Minibinder substitutions against a PKD domain-containing protein

An isoleucine in the first strand of the target offers a branched, nonpolar side chain at a site otherwise rich in small and polar residues. The target is a PKD domain-containing protein from Candidatus Nitrososphaera gargensis, possibly a single domain of it, and the binder is an 82-residue miniprotein. Nothing here is measured at the bench: the structures are computed, and each effect is called from how a predicted interface rates.

Target sequence: MEVISTQGTFTANVEWIPADIGQPNNFSFNFRDGDGQPVTPAYDVELLRDNQMVPGTLRESQTSLEQEYTFNEAGNYTLRIHNVQTKHPGDVINIPLQVPPE

Starting binder: NEEFEGETEEEADRRFRLLARAANDPSVQISAESLSTFLRLVARQMRRSSGRTRRRLERLREALFAYYEREHPEEFRRAMAQ

A model of the two together, with the target as the first chain:
Amino acid sequence: MEVISTQGTFTANVEWIPADIGQPNNFSFNFRDGDGQPVTPAYDVELLRDNQMVPGTLRESQTSLEQEYTFNEAGNYTLRIHNVQTKHPGDVINIPLQVPPE
Amino acid sequence: NEEFEGETEEEADRRFRLLARAANDPSVQISAESLSTFLRLVARQMRRSSGRTRRRLERLREALFAYYEREHPEEFRRAMAQ
Repeated sequence: MEVISTQGTFTANVEWIPADIGQPNNFSFNFRDGDGQPVTPAYDVELLRDNQMVPGTLRESQTSLEQEYTFNEAGNYTLRIHNVQTKHPGDVINIPLQVPPE
Repeated sequence: NEEFEGETEEEADRRFRLLARAANDPSVQISAESLSTFLRLVARQMRRSSGRTRRRLERLREALFAYYEREHPEEFRRAMAQ
């Protein structure tokens, strides 16, 4: 799933491999700049529930394209990608996640 | 105009080209929140533009509206009621 950032300066392709509650999920990230060129920026990823960061949030300042996370509760989350190394540091990606997916 | 302070003309043109690609590519997702922001940016730039540039921005605005209504109909209806 490719998503344009909130200020329109980059896109991210986000792949989610869901797992059962209590099992590790896998997330893959592929970024493209405004010209559509693949890039590997540093970035931070967090998960939010009710606008609050959940414990065990994905790693900060990553350059890895793959990350794991284990959900301990079902619910509606937001995956937030932020602090992406670009000229527009306020430009983010927010992706709603339903856990478990329907 | 506090949004996108320090943005060059080339950077703005690049953004509008990316927006046009996103609005016309069904594989790219645009959130309702982002669409509201993008429509404001296009409207602002249209006020500063004429001729061919303004016509391109008008087409982009139409594409963004179509995307908004198609992909986020409830949010679109709410936004248009204001």

That isoleucine is target Ile4. In the starting model it meets binder Leu18 from helix 1, Phe38 from helix 2 and Ile30 from the loop between them. Substitutions always refer to the binder, and each candidate is compared with the working design, the best so far.

The first candidate is p.Arg14His/p.Leu18Met/p.Gln29Leu. In helix 1, Arg14 forms a salt bridge with target Asp35, and Leu18 rests against target Ile4, Thr9, Phe10 and Thr11. Loop residue Gln29 touches target Met1 and hydrogen-bonds, backbone to backbone, with Glu2 and Ile4. Once these substitutions are in the sequence, predicted affinity is lower, and they are dropped. His14 only grazes target Gly34 and Asp35, Met18 trades Thr9 for Gly34, and Leu29 keeps the backbone bonds while adding Val3. Binder Glu7 also leaves target His88. The lost salt bridge is a plausible cause, histidine being shorter and mostly uncharged.

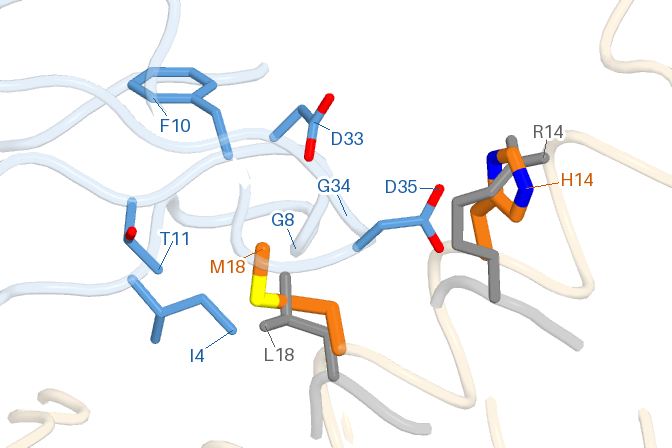
The p.Leu18Met/p.Arg14His sites near target Ile4, Phe10, Thr11 and Asp35, with old side chains gray, new ones orange and target residues blue. These views use one predicted model apiece and draw its polar contacts as dashes; the text goes by what most predictions agree on, which may be fewer bonds.

In p.Leu19Asn/p.Val28Phe, the helix 1 leucine being replaced brushes target Ile4 and Gly8, and the loop valine lies against target Glu2. As far as binding the target goes, the pair is predicted to be severely detrimental and is not kept. The model cannot place the binder reliably, so there are no new contacts to read. Asparagine may weaken the helix, or the ring may crowd the loop.

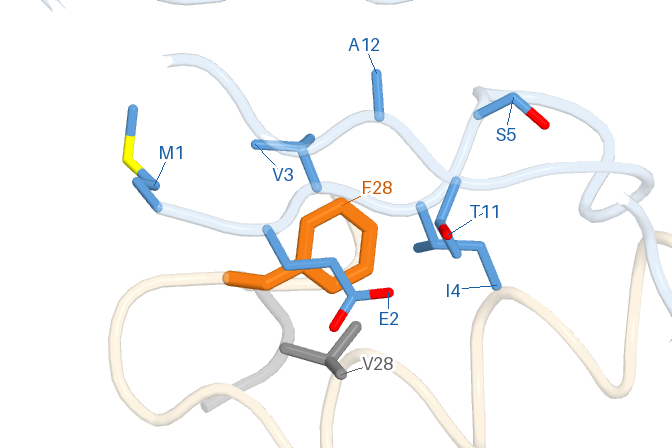
The p.Val28Phe variant laid onto the earlier pose, beside target Glu2 and Ile4.

Next is p.Phe4Trp/p.Glu11Arg. Binder Phe4, in the N-terminal loop, contacts target Gln7, while Glu11 in helix 1 forms a salt bridge with target Lys87. Owing to these substitutions, the modelled complex weakens, and the working design stands. Trp4 hardly reaches Gln7, Arg11 finds no lasting partner, and binder Glu7 loses target His88. Putting a positive charge opposite a lysine probably hurts, though the larger ring could share the blame.

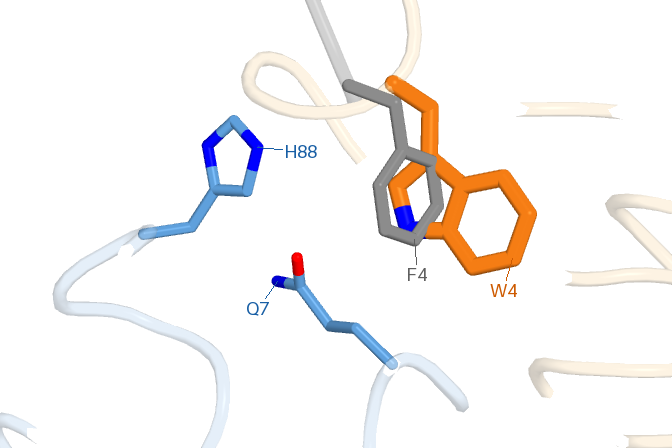
The p.Phe4Trp site with target Gln7 and His88.

The candidate p.Leu19His/p.Val28Leu/p.Phe38Trp revisits the light contact of Leu19 and the contact of Val28 with target Glu2. It also alters Phe38, which covers target Ile4, Thr6, Gln7 and Gly8. With all three in the sequence, expected affinity is much lower, and none is retained. No dependable pose emerges. Tryptophan may be too large for a spot so close to the target backbone, but its effect is not isolated.

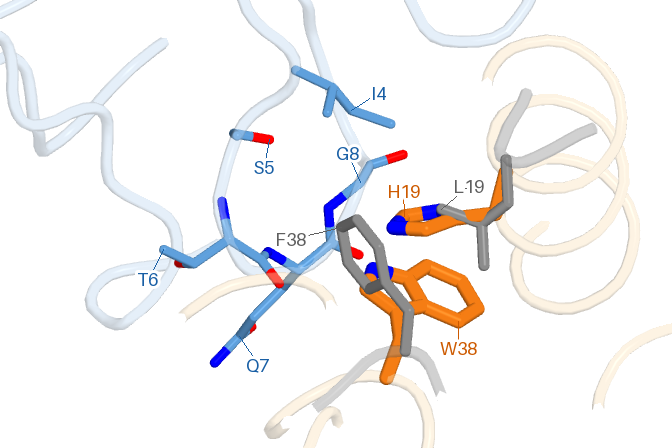
The p.Phe38Trp/p.Leu19His sites with target Ile4 through Gly8.

In p.Glu7Arg/p.Leu18Phe/p.Gln29Arg, the binder gives up a loop glutamate touching target His88, the leucine between target Ile4 and Thr11, and the glutamine beside target Met1. For binding, this set is computed to be strongly detrimental, and it is discarded. The docking becomes uncertain. A rigid ring might not fit the space that Leu18 fills, although either arginine could contribute.

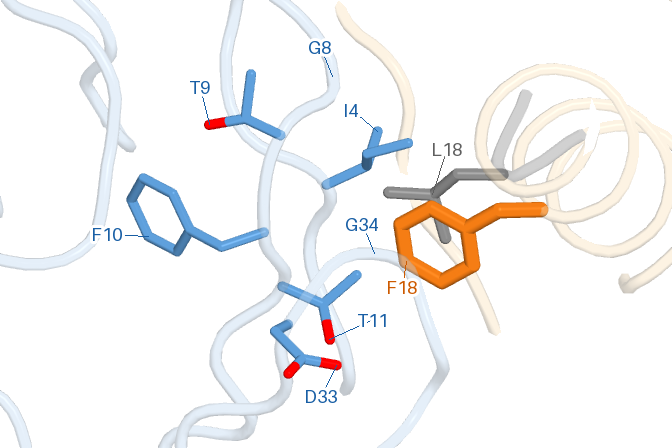
The p.Leu18Phe site with target Ile4, Thr9, Phe10 and Thr11.

The single substitution p.Glu2Asp shortens an N-terminal binder residue that has no persistent target contact. After it, the predicted complex holds about as before, so the working design keeps its glutamate. Asp2 is equally detached, which fits the neutral result. Elsewhere, binder Asp25 comes near the like charge of target Glu2, at no evident cost.

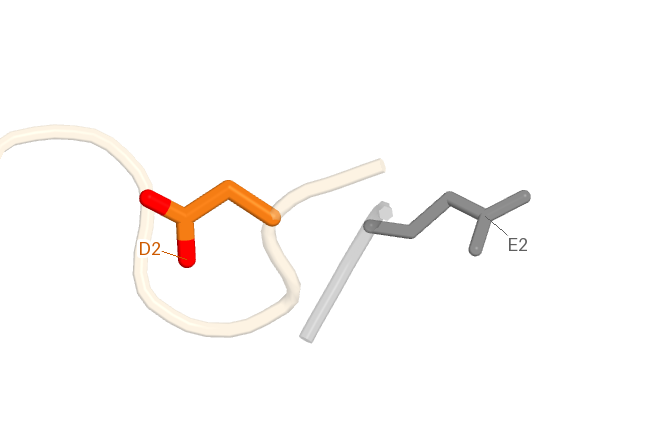
The p.Glu2Asp site, with the old binder laid onto the new pose and no target residue close enough to draw.

The pair p.Thr37Arg/p.Phe38Thr falls in helix 2, where Thr37 skims target Thr6 and Phe38 spans target Ile4 to Gly8. Once both are present, predicted affinity drops sharply, and the pair is set aside. The model settles on no trustworthy arrangement. Threonine probably leaves much of the ring's footprint empty, though the bulky, charged Arg37 may also interfere.

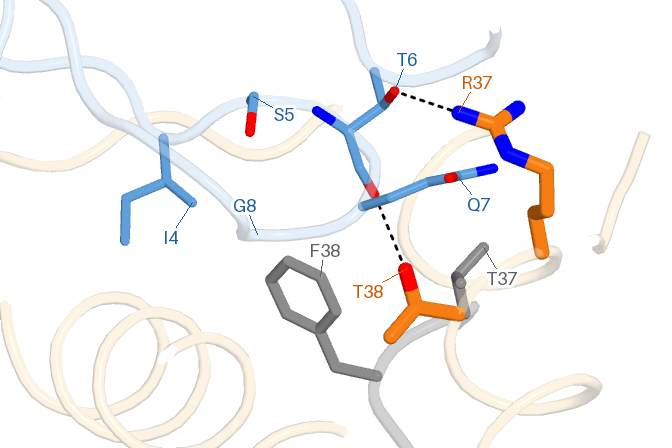
The p.Phe38Thr/p.Thr37Arg sites with target Ile4, Thr6, Gln7 and Gly8.

Three helix 1 arginines change in p.Arg14Tyr/p.Arg15Lys/p.Arg21Lys. Arg14 pairs with target Asp35, Arg15 lies against target Gly8, and Arg21 pairs with target Glu2. As far as binding goes, the combination is predicted to be very damaging and is not adopted. Its placement is unresolved. Tyrosine cannot form the Asp35 salt bridge, and lysine keeps the charge without arginine's broad hydrogen-bonding group, so several losses may add up.

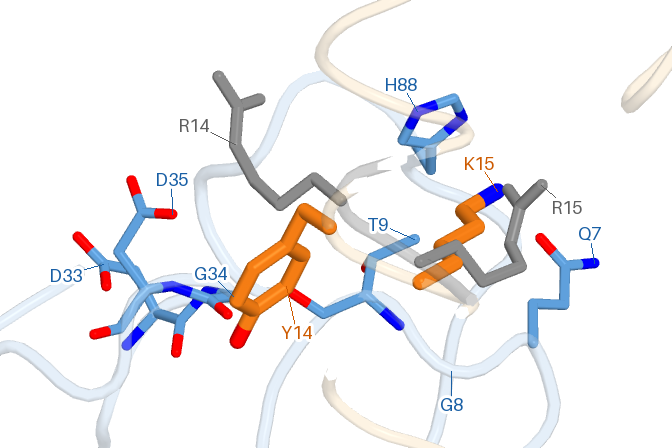
The p.Arg14Tyr/p.Arg15Lys variant laid onto the earlier pose, near target Gly8, Gly34 and Asp35.

The substitution p.Val28Ile adds one carbon to the loop residue lying against target Glu2. Owing to it, the modelled complex strengthens, and Ile28 enters the working design. The isoleucine touches the same glutamate, so the contacts alone do not explain the gain. It may fill the space better while keeping the beta branching that suits an extended backbone.

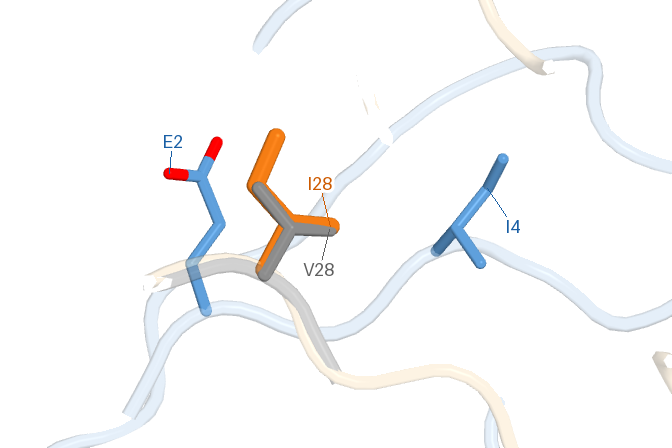
The p.Val28Ile site with target Glu2 and Ile4.

In this working design, binder Arg21 only skirts the target loop from Asp33 to Gly36. The candidate p.Arg21Gln/p.Ile28Leu/p.Phe38Asn replaces it, along with the isoleucine at target Glu2 and the ring over target Ile4 to Gly8. Once these are in, computed affinity is far lower, and the working design is unchanged. No credible pose remains. Losing the ring is a likely contributor, but Leu28 cannot be judged separately.

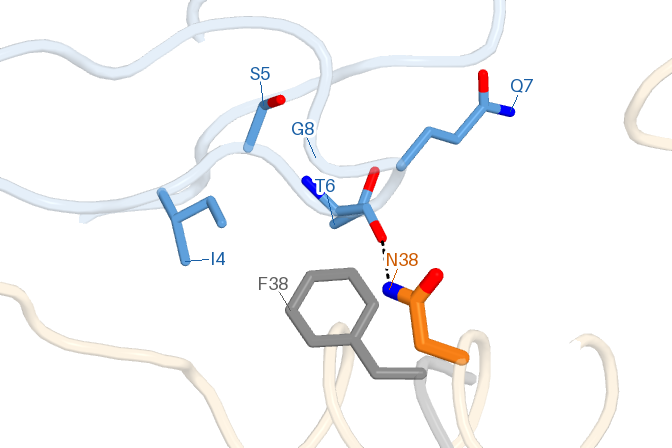
The p.Phe38Asn site with target Ile4 through Gly8.

The pair p.Phe4Leu/p.Leu18Arg starts from a Phe4 that now touches target Gln7 and His88, and a Leu18 that reaches target Gly34 as well as Ile4 and Thr9 to Thr11. For binding, the pair is expected to be highly detrimental, and it is rejected. Leu4 retains both partners. Arg18 hydrogen-bonds to the backbone of target Gly8 and Thr9 but loses Thr11, and binder Arg14 loses its packing against target Asp35. The new bonds probably fail to repay the cost of burying a charge beside Ile4 and Phe10.

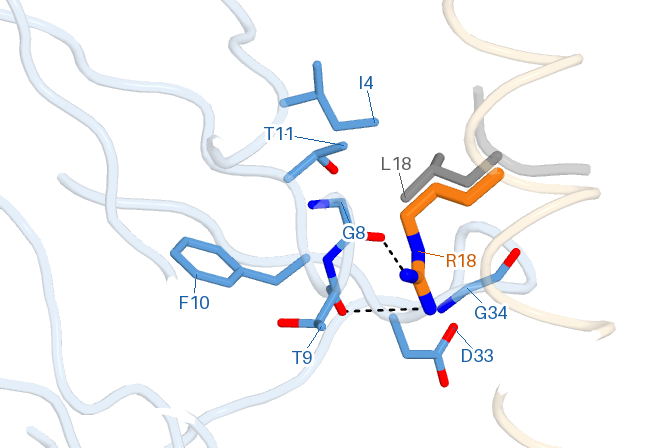
The p.Leu18Arg site with target Ile4, Gly8, Thr9, Phe10 and Gly34.

With p.Phe38Gln, only the helix 2 ring over target Ile4, Thr6, Gln7 and Gly8 changes. Owing to this substitution, the predicted complex weakens drastically, and Phe38 stays. The binder again has no reliable position, this time from one change alone. A flexible, polar amide presumably cannot replace a flat nonpolar face, which may also support the binder's own fold.

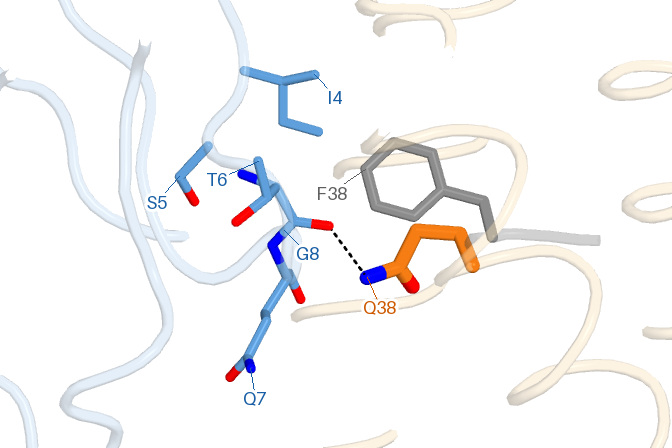
The p.Phe38Gln site with target Ile4, Thr6, Gln7 and Gly8.

The substitution p.Leu18Thr puts a shorter, more polar residue in place of the leucine contacting target Ile4, Thr9 to Thr11 and Gly34. Once it is in the sequence, modelled affinity is lower, so leucine remains. Thr18 reaches only target Ile4 and Gly8, and the salt bridge from binder Arg14 to target Asp35 disappears. Binder Ala22 now meets target Ile4 and Arg21 bonds to the target Asp33 backbone, apparently without compensating. Leucine's reach seems to help seat the whole helix.

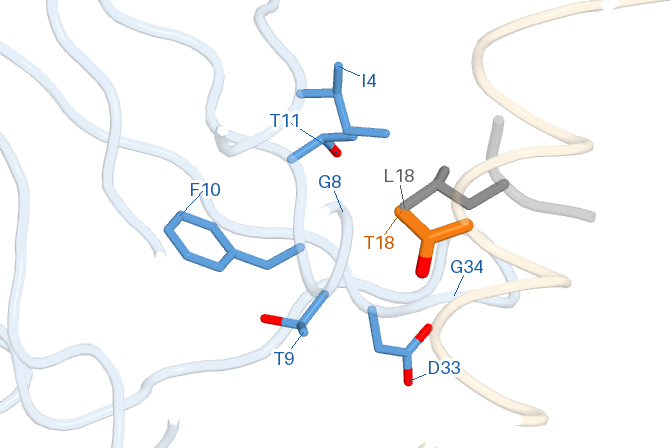
The p.Leu18Thr site with target Ile4, Gly8, Phe10 and Thr11.

In p.Phe4Tyr, a hydroxyl is added to the binder ring touching target Gln7 and His88. As far as binding the target goes, it is predicted to be roughly neutral, and it is not carried forward. Tyr4 keeps both contacts and adds target Thr9. This edge of the interface appears to have room for the hydroxyl without rewarding it.

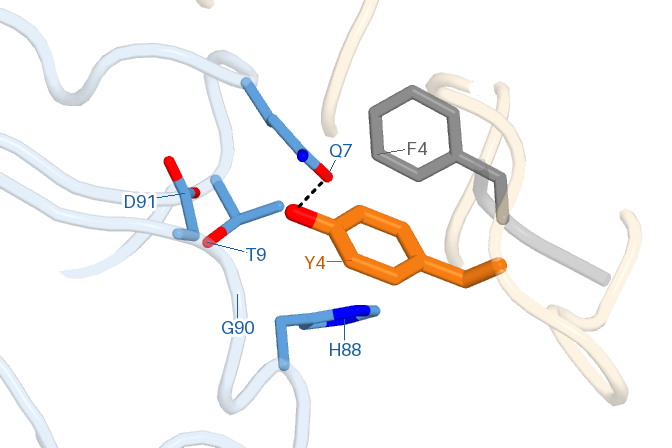
The p.Phe4Tyr site with target Gln7, Thr9 and His88.

The pair p.Arg21Asn/p.Ser27Gly alters two lightly engaged residues, Arg21 near target Asp33 to Gly36 and loop residue Ser27 near target Glu2. Owing to these changes, the computed complex weakens greatly, and both are dropped. The pose becomes doubtful, which such faint contacts do not explain. Glycine may loosen the loop, or the arginine's charge may matter near the acidic target residues.

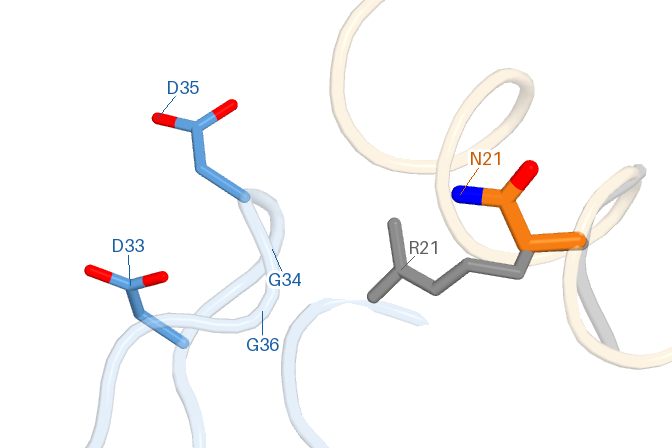
The p.Arg21Asn variant laid onto the earlier pose, beside target Asp33 through Gly36.

In p.Leu19Ile/p.Ser34Ala, Leu19 of helix 1 now rests against target Gly8, while Ser34 of helix 2 just brushes target Ser5 and Thr6. Once both substitutions are in, predicted affinity is higher, and they join the working design. Ile19 only grazes target Ile4 and Gly8, but Ala34 sits against Thr6. Binder Glu33 also gains target Thr6 and a hydrogen bond to Asn94, and binder Ala22 meets target Ile4. Helix-favoring alanine may let helix 2 settle closer, though the credit belongs to the pair.

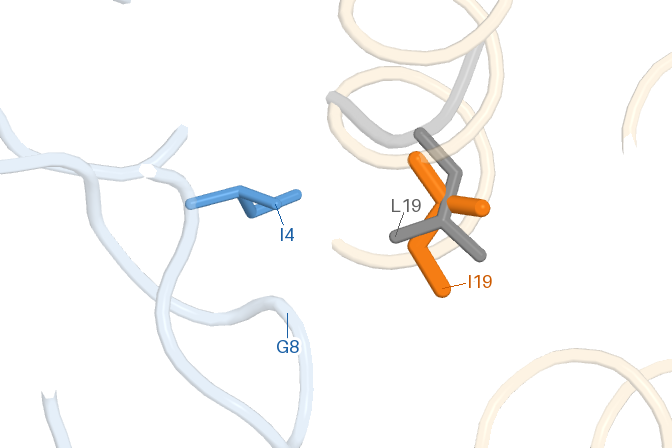
The p.Leu19Ile site with target Ile4 and Gly8.

The candidate p.Gln29Lys/p.Thr37Ile/p.Leu41Met changes the loop residue that touches target Met1 and Val3 and pairs with the target strand. In helix 2, it replaces Thr37, faintly touching target Thr6 and Gln7, and Leu41, faintly touching Gln7. For binding, the set is predicted to be beneficial, and all three are kept. Lys29 preserves the contacts and backbone bonds, Ile37 presses against Thr6, and Met41 stays marginal. Binder Phe4 gains target Thr9, while Arg15 leaves target Gly8. Better nonpolar cover of Thr6 is a plausible reason, although no candidate isolates it.

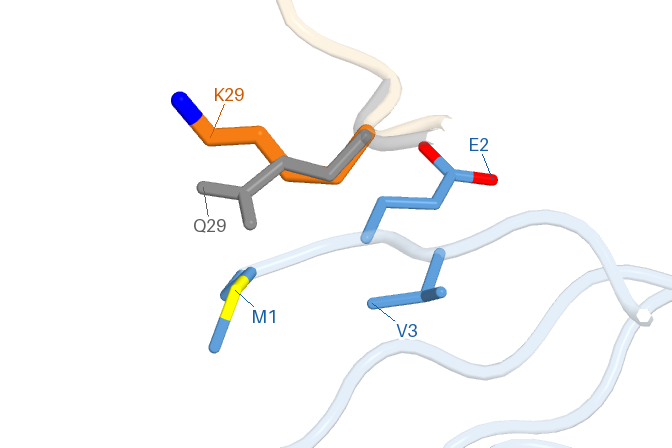
The p.Gln29Lys site with target Met1, Glu2 and Val3.

The best design overall is therefore p.Leu19Ile/p.Val28Ile/p.Gln29Lys/p.Ser34Ala/p.Thr37Ile/p.Leu41Met. Its predicted binding is far better than that of the start, and its interface is modelled with confidence.

Final binder: NEEFEGETEEEADRRFRLIARAANDPSIKISAEALSIFLRMVARQMRRSSGRTRRRLERLREALFAYYEREHPEEFRRAMAQ

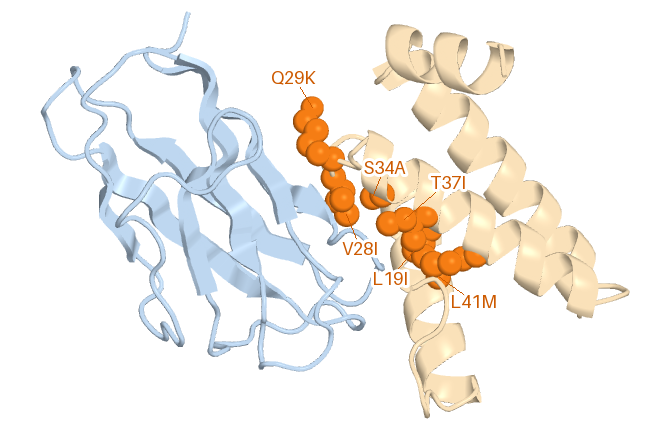
The final complex, with the target pale blue, the binder pale orange and side chains that differ from the start as orange spheres.

The predictions favor a binder that surrounds target Ile4 with nonpolar side chains, here Leu18, Ala22, Ile28, Ile30 and Phe38. The evidence is clearest for phenylalanine at 38, leucine at 18 and isoleucine at 28, each supported by a single substitution. Binder position 29 pairs with target Glu2 and Ile4 through its backbone, a pairing that glutamine, leucine and lysine all maintain. Target Thr6 appears to suit close cover by binder Ala34 and Ile37, with Glu33 alongside.

Around that core, the predictions favor keeping binder Arg14 opposite target Asp35, Arg15 by the target Gln7 backbone, and phenylalanine or tyrosine at binder position 4 near target Gln7 and His88. They disfavor polar replacements at binder positions 18 and 38. More tentatively, since these changes come only in combinations, they also argue against larger rings at 18, 28 and 38 and against replacing Arg21.